Client: My target is a 4-alpha-glucanotransferase from Bacillota: MAVKERFEGNPWTEWAEDIRLRWANAMDYYRRELYFDIEFQQYLQFQFFRQWKKLREYANDKGIQIVGDIPIYVAMDSADAWAHPELFQLDEENVPTAVAGCPPDGFSADGQLWGNPLYRWEYHKQTGYDWWITRLWFCFQMYDVVRIDHFRGFDEYYSIPYGEETAVNGHWEKGPGIELFRTMERRLGKHEVIAEDLGYVTDSVRQLVRDSGFPGMKVLEFAFDSRDSGSASDYFPHNFIENSVAYTGTHDNETLVGWFHSIPKKDLQMVRDYLCDQYTPEKQLYKPLISLVMRSISKTCVIPIQDYLGYDNSCRINKPSTLGTNWRWRIQKKELSSALQKEILAVTKRYGRMNWN

The starting design is a 77-residue minibinder: MSLFMSYIPDEELNQALFDGNMAGATAEDILEIISQYGDYEVTRFTDEEGLSMYMVNVLNFSDGKNYLIQILEDLNN

The predicted pose of the binder on its target:
Amino acid sequence: MAVKERFEGNPWTEWAEDIRLRWANAMDYYRRELYFDIEFQQYLQFQFFRQWKKLREYANDKGIQIVGDIPIYVAMDSADAWAHPELFQLDEENVPTAVAGCPPDGFSADGQLWGNPLYRWEYHKQTGYDWWITRLWFCFQMYDVVRIDHFRGFDEYYSIPYGEETAVNGHWEKGPGIELFRTMERRLGKHEVIAEDLGYVTDSVRQLVRDSGFPGMKVLEFAFDSRDSGSASDYFPHNFIENSVAYTGTHDNETLVGWFHSIPKKDLQMVRDYLCDQYTPEKQLYKPLISLVMRSISKTCVIPIQDYLGYDNSCRINKPSTLGTNWRWRIQKKELSSALQKEILAVTKRYGRMNWN
Amino acid sequence: MSLFMSYIPDEELNQALFDGNMAGATAEDILEIISQYGDYEVTRFTDEEGLSMYMVNVLNFSDGKNYLIQILEDLNN
């Protein structure tokens, strides 16, 4: 951060060549020049860890676990890409040779171009996956459970040549597969992980999740889509498996109330037919939908507080690929009423999800 | 006590740091391991409750580059 501020917030890829390539004399110069700025940033990290430790200990003392998230890729403008270019598919000028994304499909003619640097997985294999193991170890020290984003990318990942404007000329390449996670278990022991396996997945991706032993994710809001050609069936509660984490919707989804107000009337009718409930007013349908998830076979259920409160999309946390209003919603203390607490407790007890000790 | 580490592109050092960390090594034990691979500079932050963070700048490592190692130590855990 200190060096980035000296270059007016520009990405490290635009910095002067000597610091961009981490030459020893440039590193020594900026380390001395920015000494107090660097120390201040390090102090801020210390204060964060101190405050985080207190928060986590408080939650754990109440029997509450904290779930953290690991994105599969790093940003090209990241400290990891700057400091450790050998881990990524970069040329001798530290420019990507390929970038991450998703292929074209029936709904996106151009696919998705994410732009993240891809890993040199053969190098990671030859070095015992040390960087990934260190990354995972750090997260297990910070969090009680770690969710690994875009889990399919460890089976196969989409590679787009650098400089393309779209994803159309990309191709699938083989990832590390189960070897990474067996290496993690050997070196770190057993840890609680959630595999983010959302969307259309192949049989090989399903096999990777099974072989890992990690629970995958189930999201109710993906089930009732009459436009979907096949993957929606995995999200019907009668198709859930025990080794899974079930959500009404994630932090990237609409609230339940927002969702059933936004879906086509045909899809809402599918919801009512599934519930066997033609009569509950639409304002109150979020309650039987919460119950539908809570009574499922899934070992773990996660229900957003907005859904218990019956809030619409004005209380949505994140809308992917948008700016301005994401991550701004906050609950007020008065909204955590005694009546709400009793209602949540009743649903939790009804479906056998309470610790009775 | 919990210790956190940054990555260095050296298998032998990473394994030694990891093994020390899993065995419950102190920050001083970790610094001793690092000293076998190069000179270092340390910035330390501590609080009243025994939490310390060490920011270790390993100088002129075998590849001619500097590396940052972060150690978080809690003596009251």

Where do they meet?

Consultant: At a mostly helical site. The binder's strands lie against the target's Phe46, Phe49, Arg50 and Lys53, while its first helix reaches the target's Trp137, Arg187 and Leu188. All structures and outcomes here are computed, with no experiment behind them. Each variant is made from the best design so far, called the reference, and compared with it.

Client: What do L51W and G64F do together?

Consultant: They rank far worse, so the start remains the reference. Binder Leu51 rests against the target's Phe46, Arg50 and Lys53, while loop residue Gly64 grazes target Ala24. The variant has no reliable placement. Tryptophan may crowd the interface, or the loop may need glycine's flexibility.

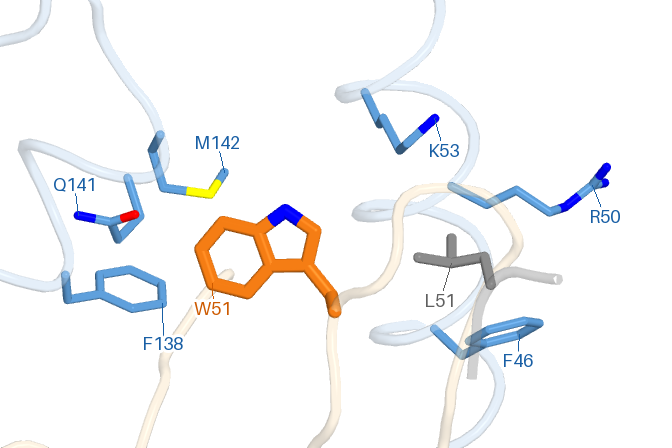
L51W overlaid on the earlier pose, with the old side chain gray, the new one orange, and target Phe46, Arg50, Lys53, Phe138, Gln141 and Met142 blue. The close-ups each come from a single predicted structure, whose polar contacts are dashed; only those that persist from model to model count as bonds in the text.

Client: What about F18Q?

Consultant: It ranks about the same and is not kept. In the binder's first helix, Phe18 lies against target Arg187 and Leu188, whereas glutamine hydrogen-bonds to Arg187. That polar contact may offset the lost packing.

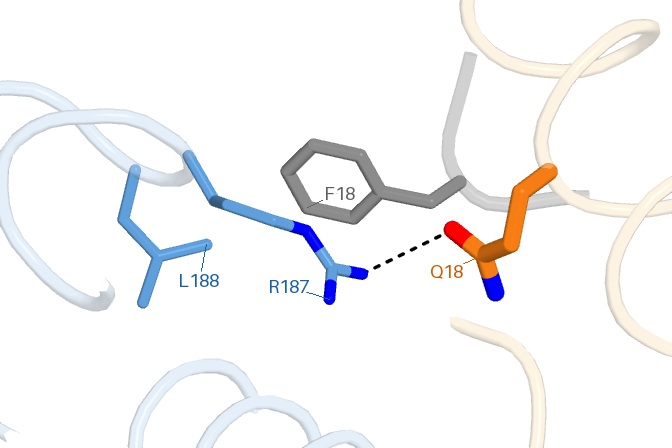
F18Q beside target Arg187 and Leu188.

Client: And F18E?

Consultant: That swap is expected to hurt and is dropped. One might expect glutamate to pair with target Arg187, but no dependable pose emerges. Since the similarly sized glutamine is tolerated, the likely problem is charge near the target's hydrophobic Leu188.

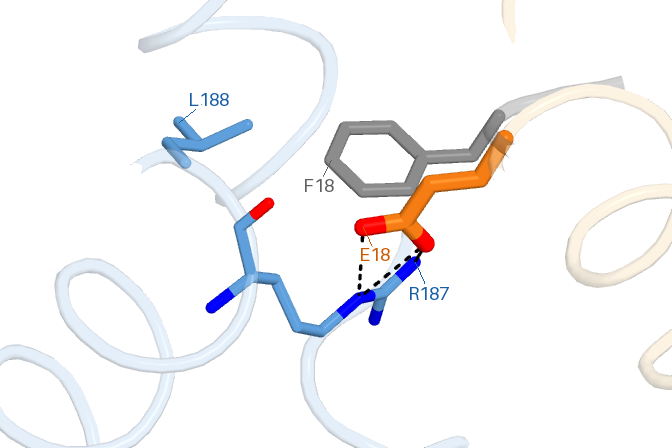
F18E beside target Arg187 and Leu188.

Client: How does P9S fare?

Consultant: Predicted binding is essentially unchanged, and the reference stays. This binder loop proline only brushes target His84 and Glu86, and serine only brushes Glu86, so little seems to depend on it.

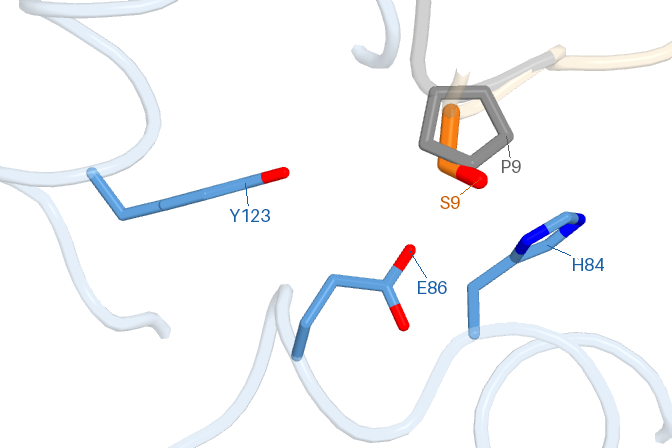
P9S near target His84, Glu86 and Tyr123.

Client: What happens with S6H plus L72R?

Consultant: The pair is predicted to weaken binding greatly and is discarded. The binder's loop residue Ser6 hardly reaches target Thr134, but its Leu72, on the fourth strand, sits against target Phe49. The variant cannot be placed reliably. Putting a charge into that hydrophobic contact is a plausible cause, though the histidine may contribute.

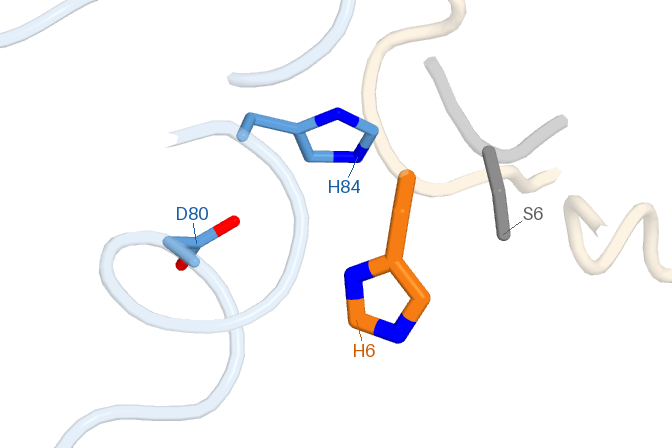
S6H overlaid on the earlier pose, near target Asp80 and His84.

Client: And L3R?

Consultant: It ranks level with the reference and is not adopted. Leu3, on the binder's first strand, skims target Trp137. Arginine hydrogen-bonds to target Gln141, but binder Phe4 loses its contact with that residue, perhaps an even trade.

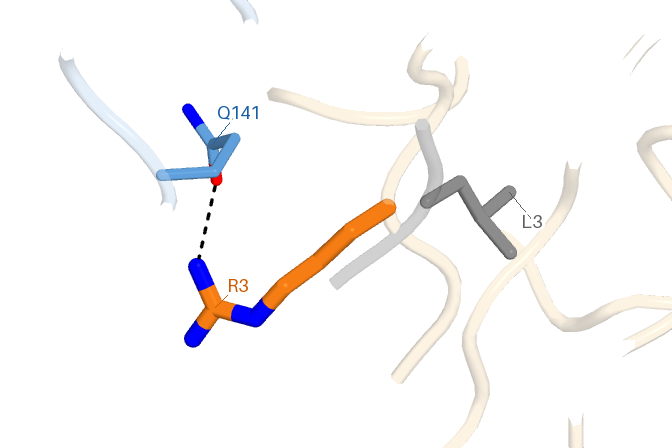
L3R beside target Gln141.

Client: What about F4A with L13F?

Consultant: This variant ranks better and becomes the reference. Binder Phe4 contacts target Phe138 and Gln141, and alanine retains only Phe138. Helix position 13 has no consistent target contact either way. Elsewhere, binder Leu3 gains packing with target Trp137 and binder Glu11 engages target Arg187, while the binder's Phe18 and Met22 lose some contact. The binder may settle differently, but neither swap can be credited alone.

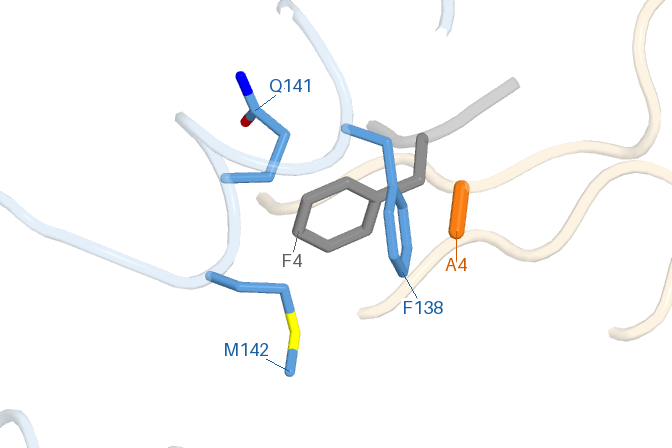
F4A beside target Phe138, Gln141 and Met142.

Client: How do E11N and L51R compare?

Consultant: They are expected to reduce affinity sharply, and neither is kept. Binder Glu11 has a salt bridge and a backbone hydrogen bond with target Arg187, and binder Leu51 leans on target Arg50 and Lys53. The variant has no trustworthy pose. Asparagine cannot form that salt bridge, and the new arginine would face positive charges, so either could be responsible.

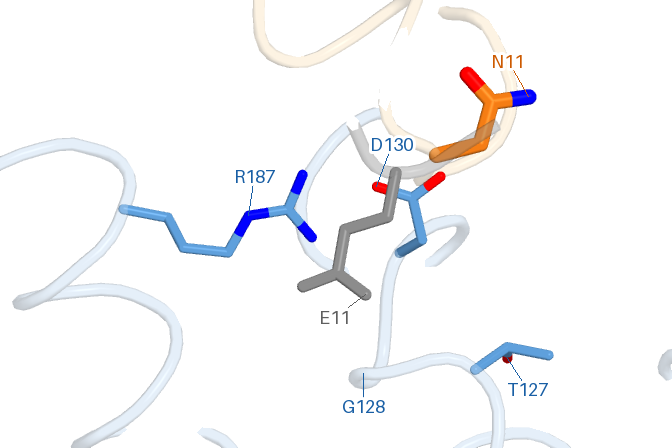
E11N overlaid on the earlier pose, near target Thr127, Gly128, Asp130 and Arg187.

Client: What does L68D do?

Consultant: It ranks worse, so leucine stays. On the binder's fourth strand, Leu68 just grazes target Gln42. Aspartate forms a salt bridge with target Arg31, but binder Gln70 trades packing against target Phe49 for a hydrogen bond to target Gln45, and binder Asn21 loses its bond to target Gln141. Those losses may outweigh the new charge pair.

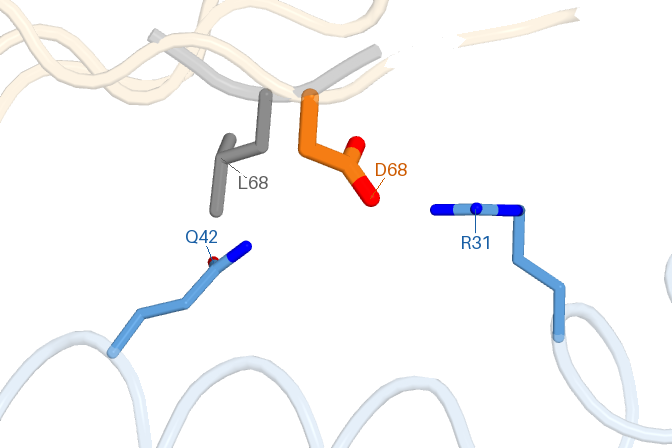
L68D beside target Arg31 and Gln42.

Client: And D47Q?

Consultant: It is expected to help and is carried forward. Asp47, on the binder's second strand, has a salt bridge with target Arg50, while glutamine merely brushes target Phe46. However, the binder's Thr46 and Glu48 now settle against Phe46, and Glu48 hydrogen-bonds to the target's own Gln47. The benefit may come through those neighbors.

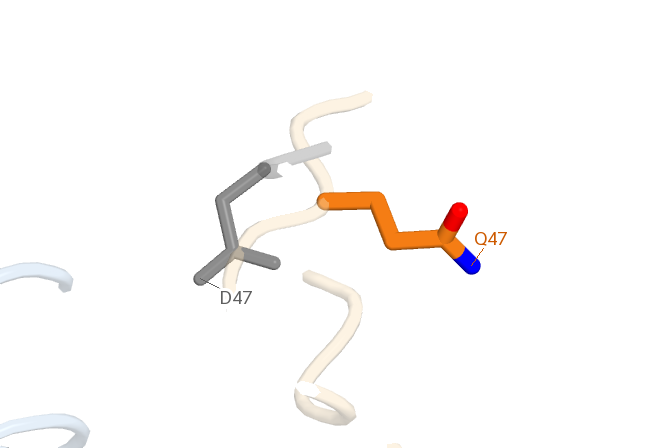
D47Q, with the old binder overlaid on the new pose.

Client: What about A4F with N21A?

Consultant: Together they are predicted to strengthen binding, giving a new reference. Binder Ala4 scarcely meets the target, whereas the restored phenylalanine reaches target Phe49 and Met142. Helix residue Asn21 lies against target Trp137, which alanine touches more lightly, and binder Met22 gains contact with target Leu188. Fuller hydrophobic packing is a reasonable explanation, though the swaps are not separated.

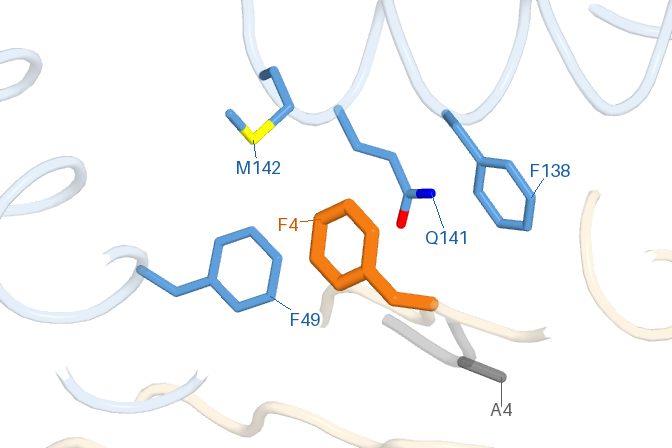
A4F near target Phe49, Phe138, Gln141 and Met142, with the old binder overlaid on the new pose.

Client: How does L68E fare?

Consultant: It is expected to enhance affinity and joins the reference. Leucine's glancing contact with target Gln42 becomes a hydrogen bond. Aspartate carries the same charge yet ranks worse in an earlier background, so glutamate's extra reach may be what matters.

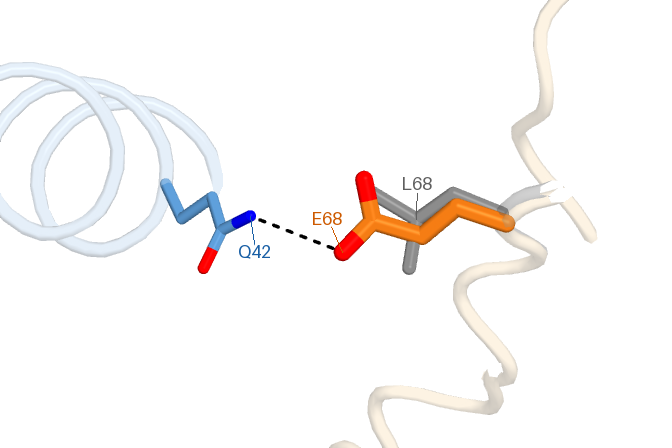
L68E beside target Gln42.

Client: And N14R?

Consultant: It ranks far worse and is dropped. Asn14, in the binder's first helix, hydrogen-bonds to target Asp130, and with arginine the complex has no reliable arrangement. Although its charge complements aspartate, arginine may be too long here, or be repelled by target Arg187.

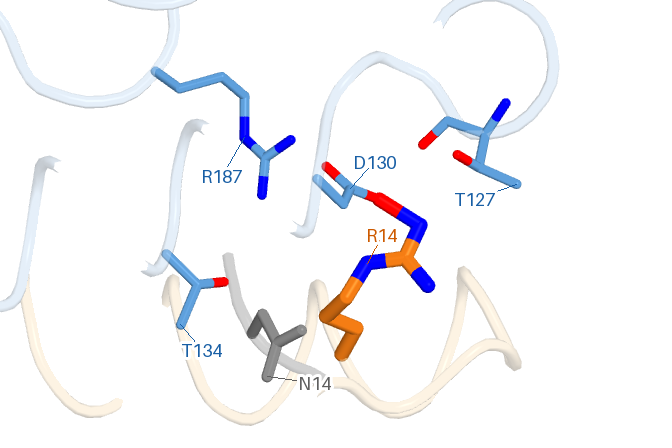
N14R among target Thr127, Asp130, Thr134 and Arg187.

Client: What do I8L and D10E do?

Consultant: They are expected to hurt considerably, so the reference stands. Both binder loop positions only skim target Asp130, before and after. Elsewhere some contacts appear, while binder Leu3 and Tyr7 lose hydrogen bonds to target Gln141 and Trp131, respectively. The loop may shift, but the contacts do not explain so large a drop.

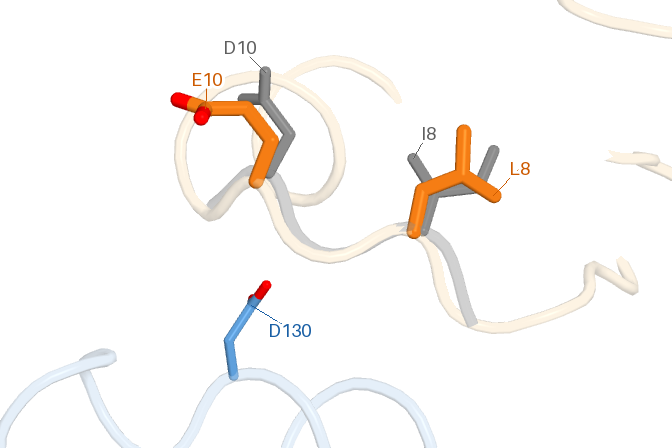
I8L and D10E near target Asp130.

Client: What about F4R with E11R?

Consultant: The ranking hardly moves, and neither is kept. Binder Arg4 gives up phenylalanine's packing with target Phe49 and Met142. Binder Arg11 loses the salt bridge to target Arg187 but keeps the packing and backbone hydrogen bond. A new salt bridge between binder Arg44 and target Glu39 may compensate.

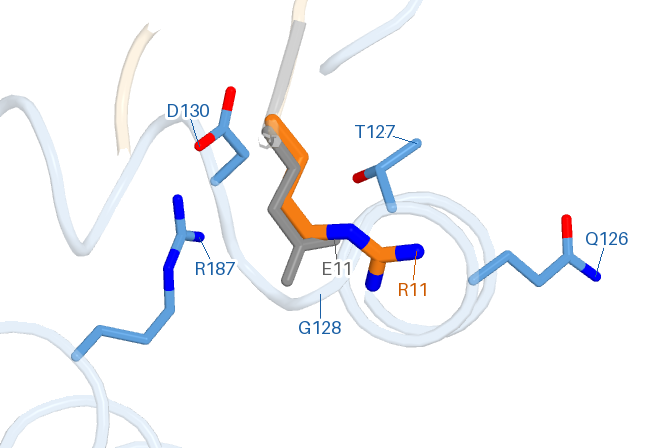
E11R near target Gln126, Thr127, Gly128, Asp130 and Arg187.

Client: And Q47D?

Consultant: It ranks better and becomes the reference. Binder Gln47 has no stable target contact by now, and aspartate restores the salt bridge to target Arg50. Binder Phe4 also gains contact with target Phe138 and Gln141, although binder Tyr7 loses hydrogen bonds. Since the opposite swap also ranks better earlier, the preference may depend on the surrounding sequence, or reflect variation between predictions.

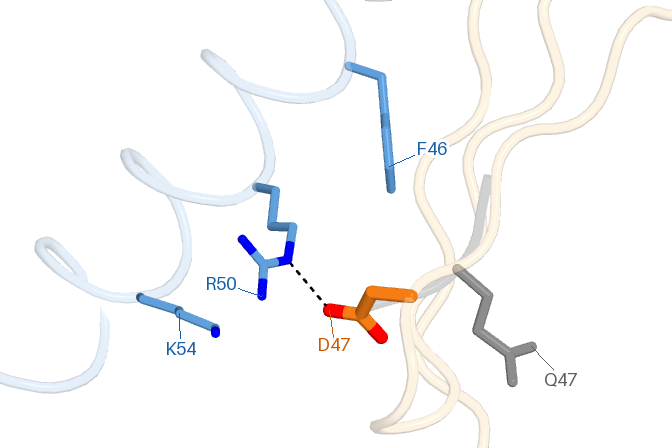
Q47D near target Phe46, Arg50 and Lys54, with the old binder overlaid on the new pose.

Client: What does T46D do?

Consultant: It is predicted to leave binding about the same and is not adopted. On the binder's second strand, threonine and aspartate alike make only marginal contact with target Phe46.

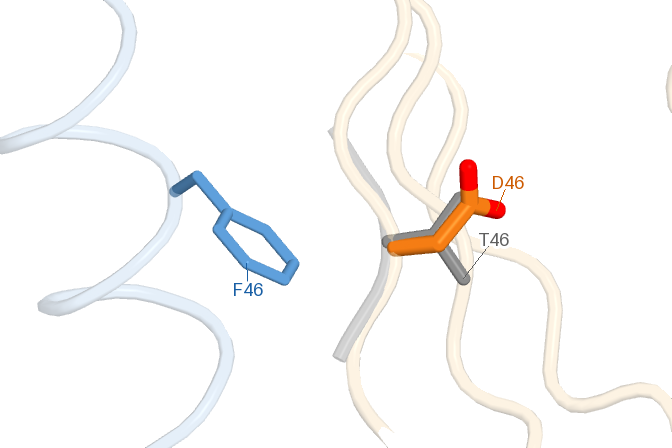
T46D beside target Phe46.

Client: Which design is best overall?

Consultant: The reference after Q47D: MSLFMSYIPDEEFNQALFDGAMAGATAEDILEIISQYGDYEVTRFTDEEGLSMYMVNVLNFSDGKNYEIQILEDLNN

It differs from the start by L13F, N21A and L68E, with Phe4 and Asp47 both restored. It ranks far better than the start, and its interface is predicted with confidence.

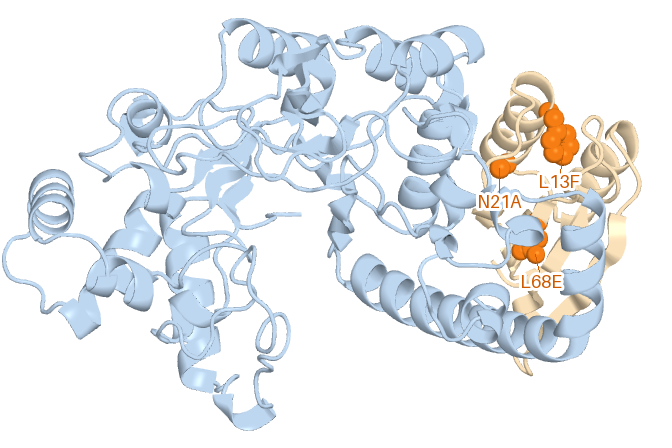
The whole final complex, with the target pale blue, the binder pale orange and the side chains that differ from the start as orange spheres.

Client: So what does this target want from a binder?

Consultant: The predictions favor hydrophobic cover over two patches. The binder's Phe45, Leu51, Met53, Met55 and Leu72 cover the target helix bearing Phe46, Phe49 and Lys53. Its Leu3, Phe18, Ala21 and Met22 gather around target Trp137, with Phe4 spanning the patches and Tyr7 lying against target His84 and Trp131. There is some latitude: binder position 18 accepts glutamine, and positions 4 and 11 accept arginine together.

Around that packing, they favor polar side chains of suitable length. Binder Asn14 bonds to target Asp130, binder Glu11 and Gln15 engage target Arg187, and binder Asp47 and Glu49 pair with target Arg50 and Lys54. Glutamate is favored at binder position 68, although its bond to target Gln42 is not among the final design's steady contacts.

On the binder, the predictions argue against arginine at 14, glutamate at 18 and aspartate at 68. They also disfavor tryptophan or arginine at 51, arginine at 72, and I8L with D10E, though that evidence comes only from paired swaps.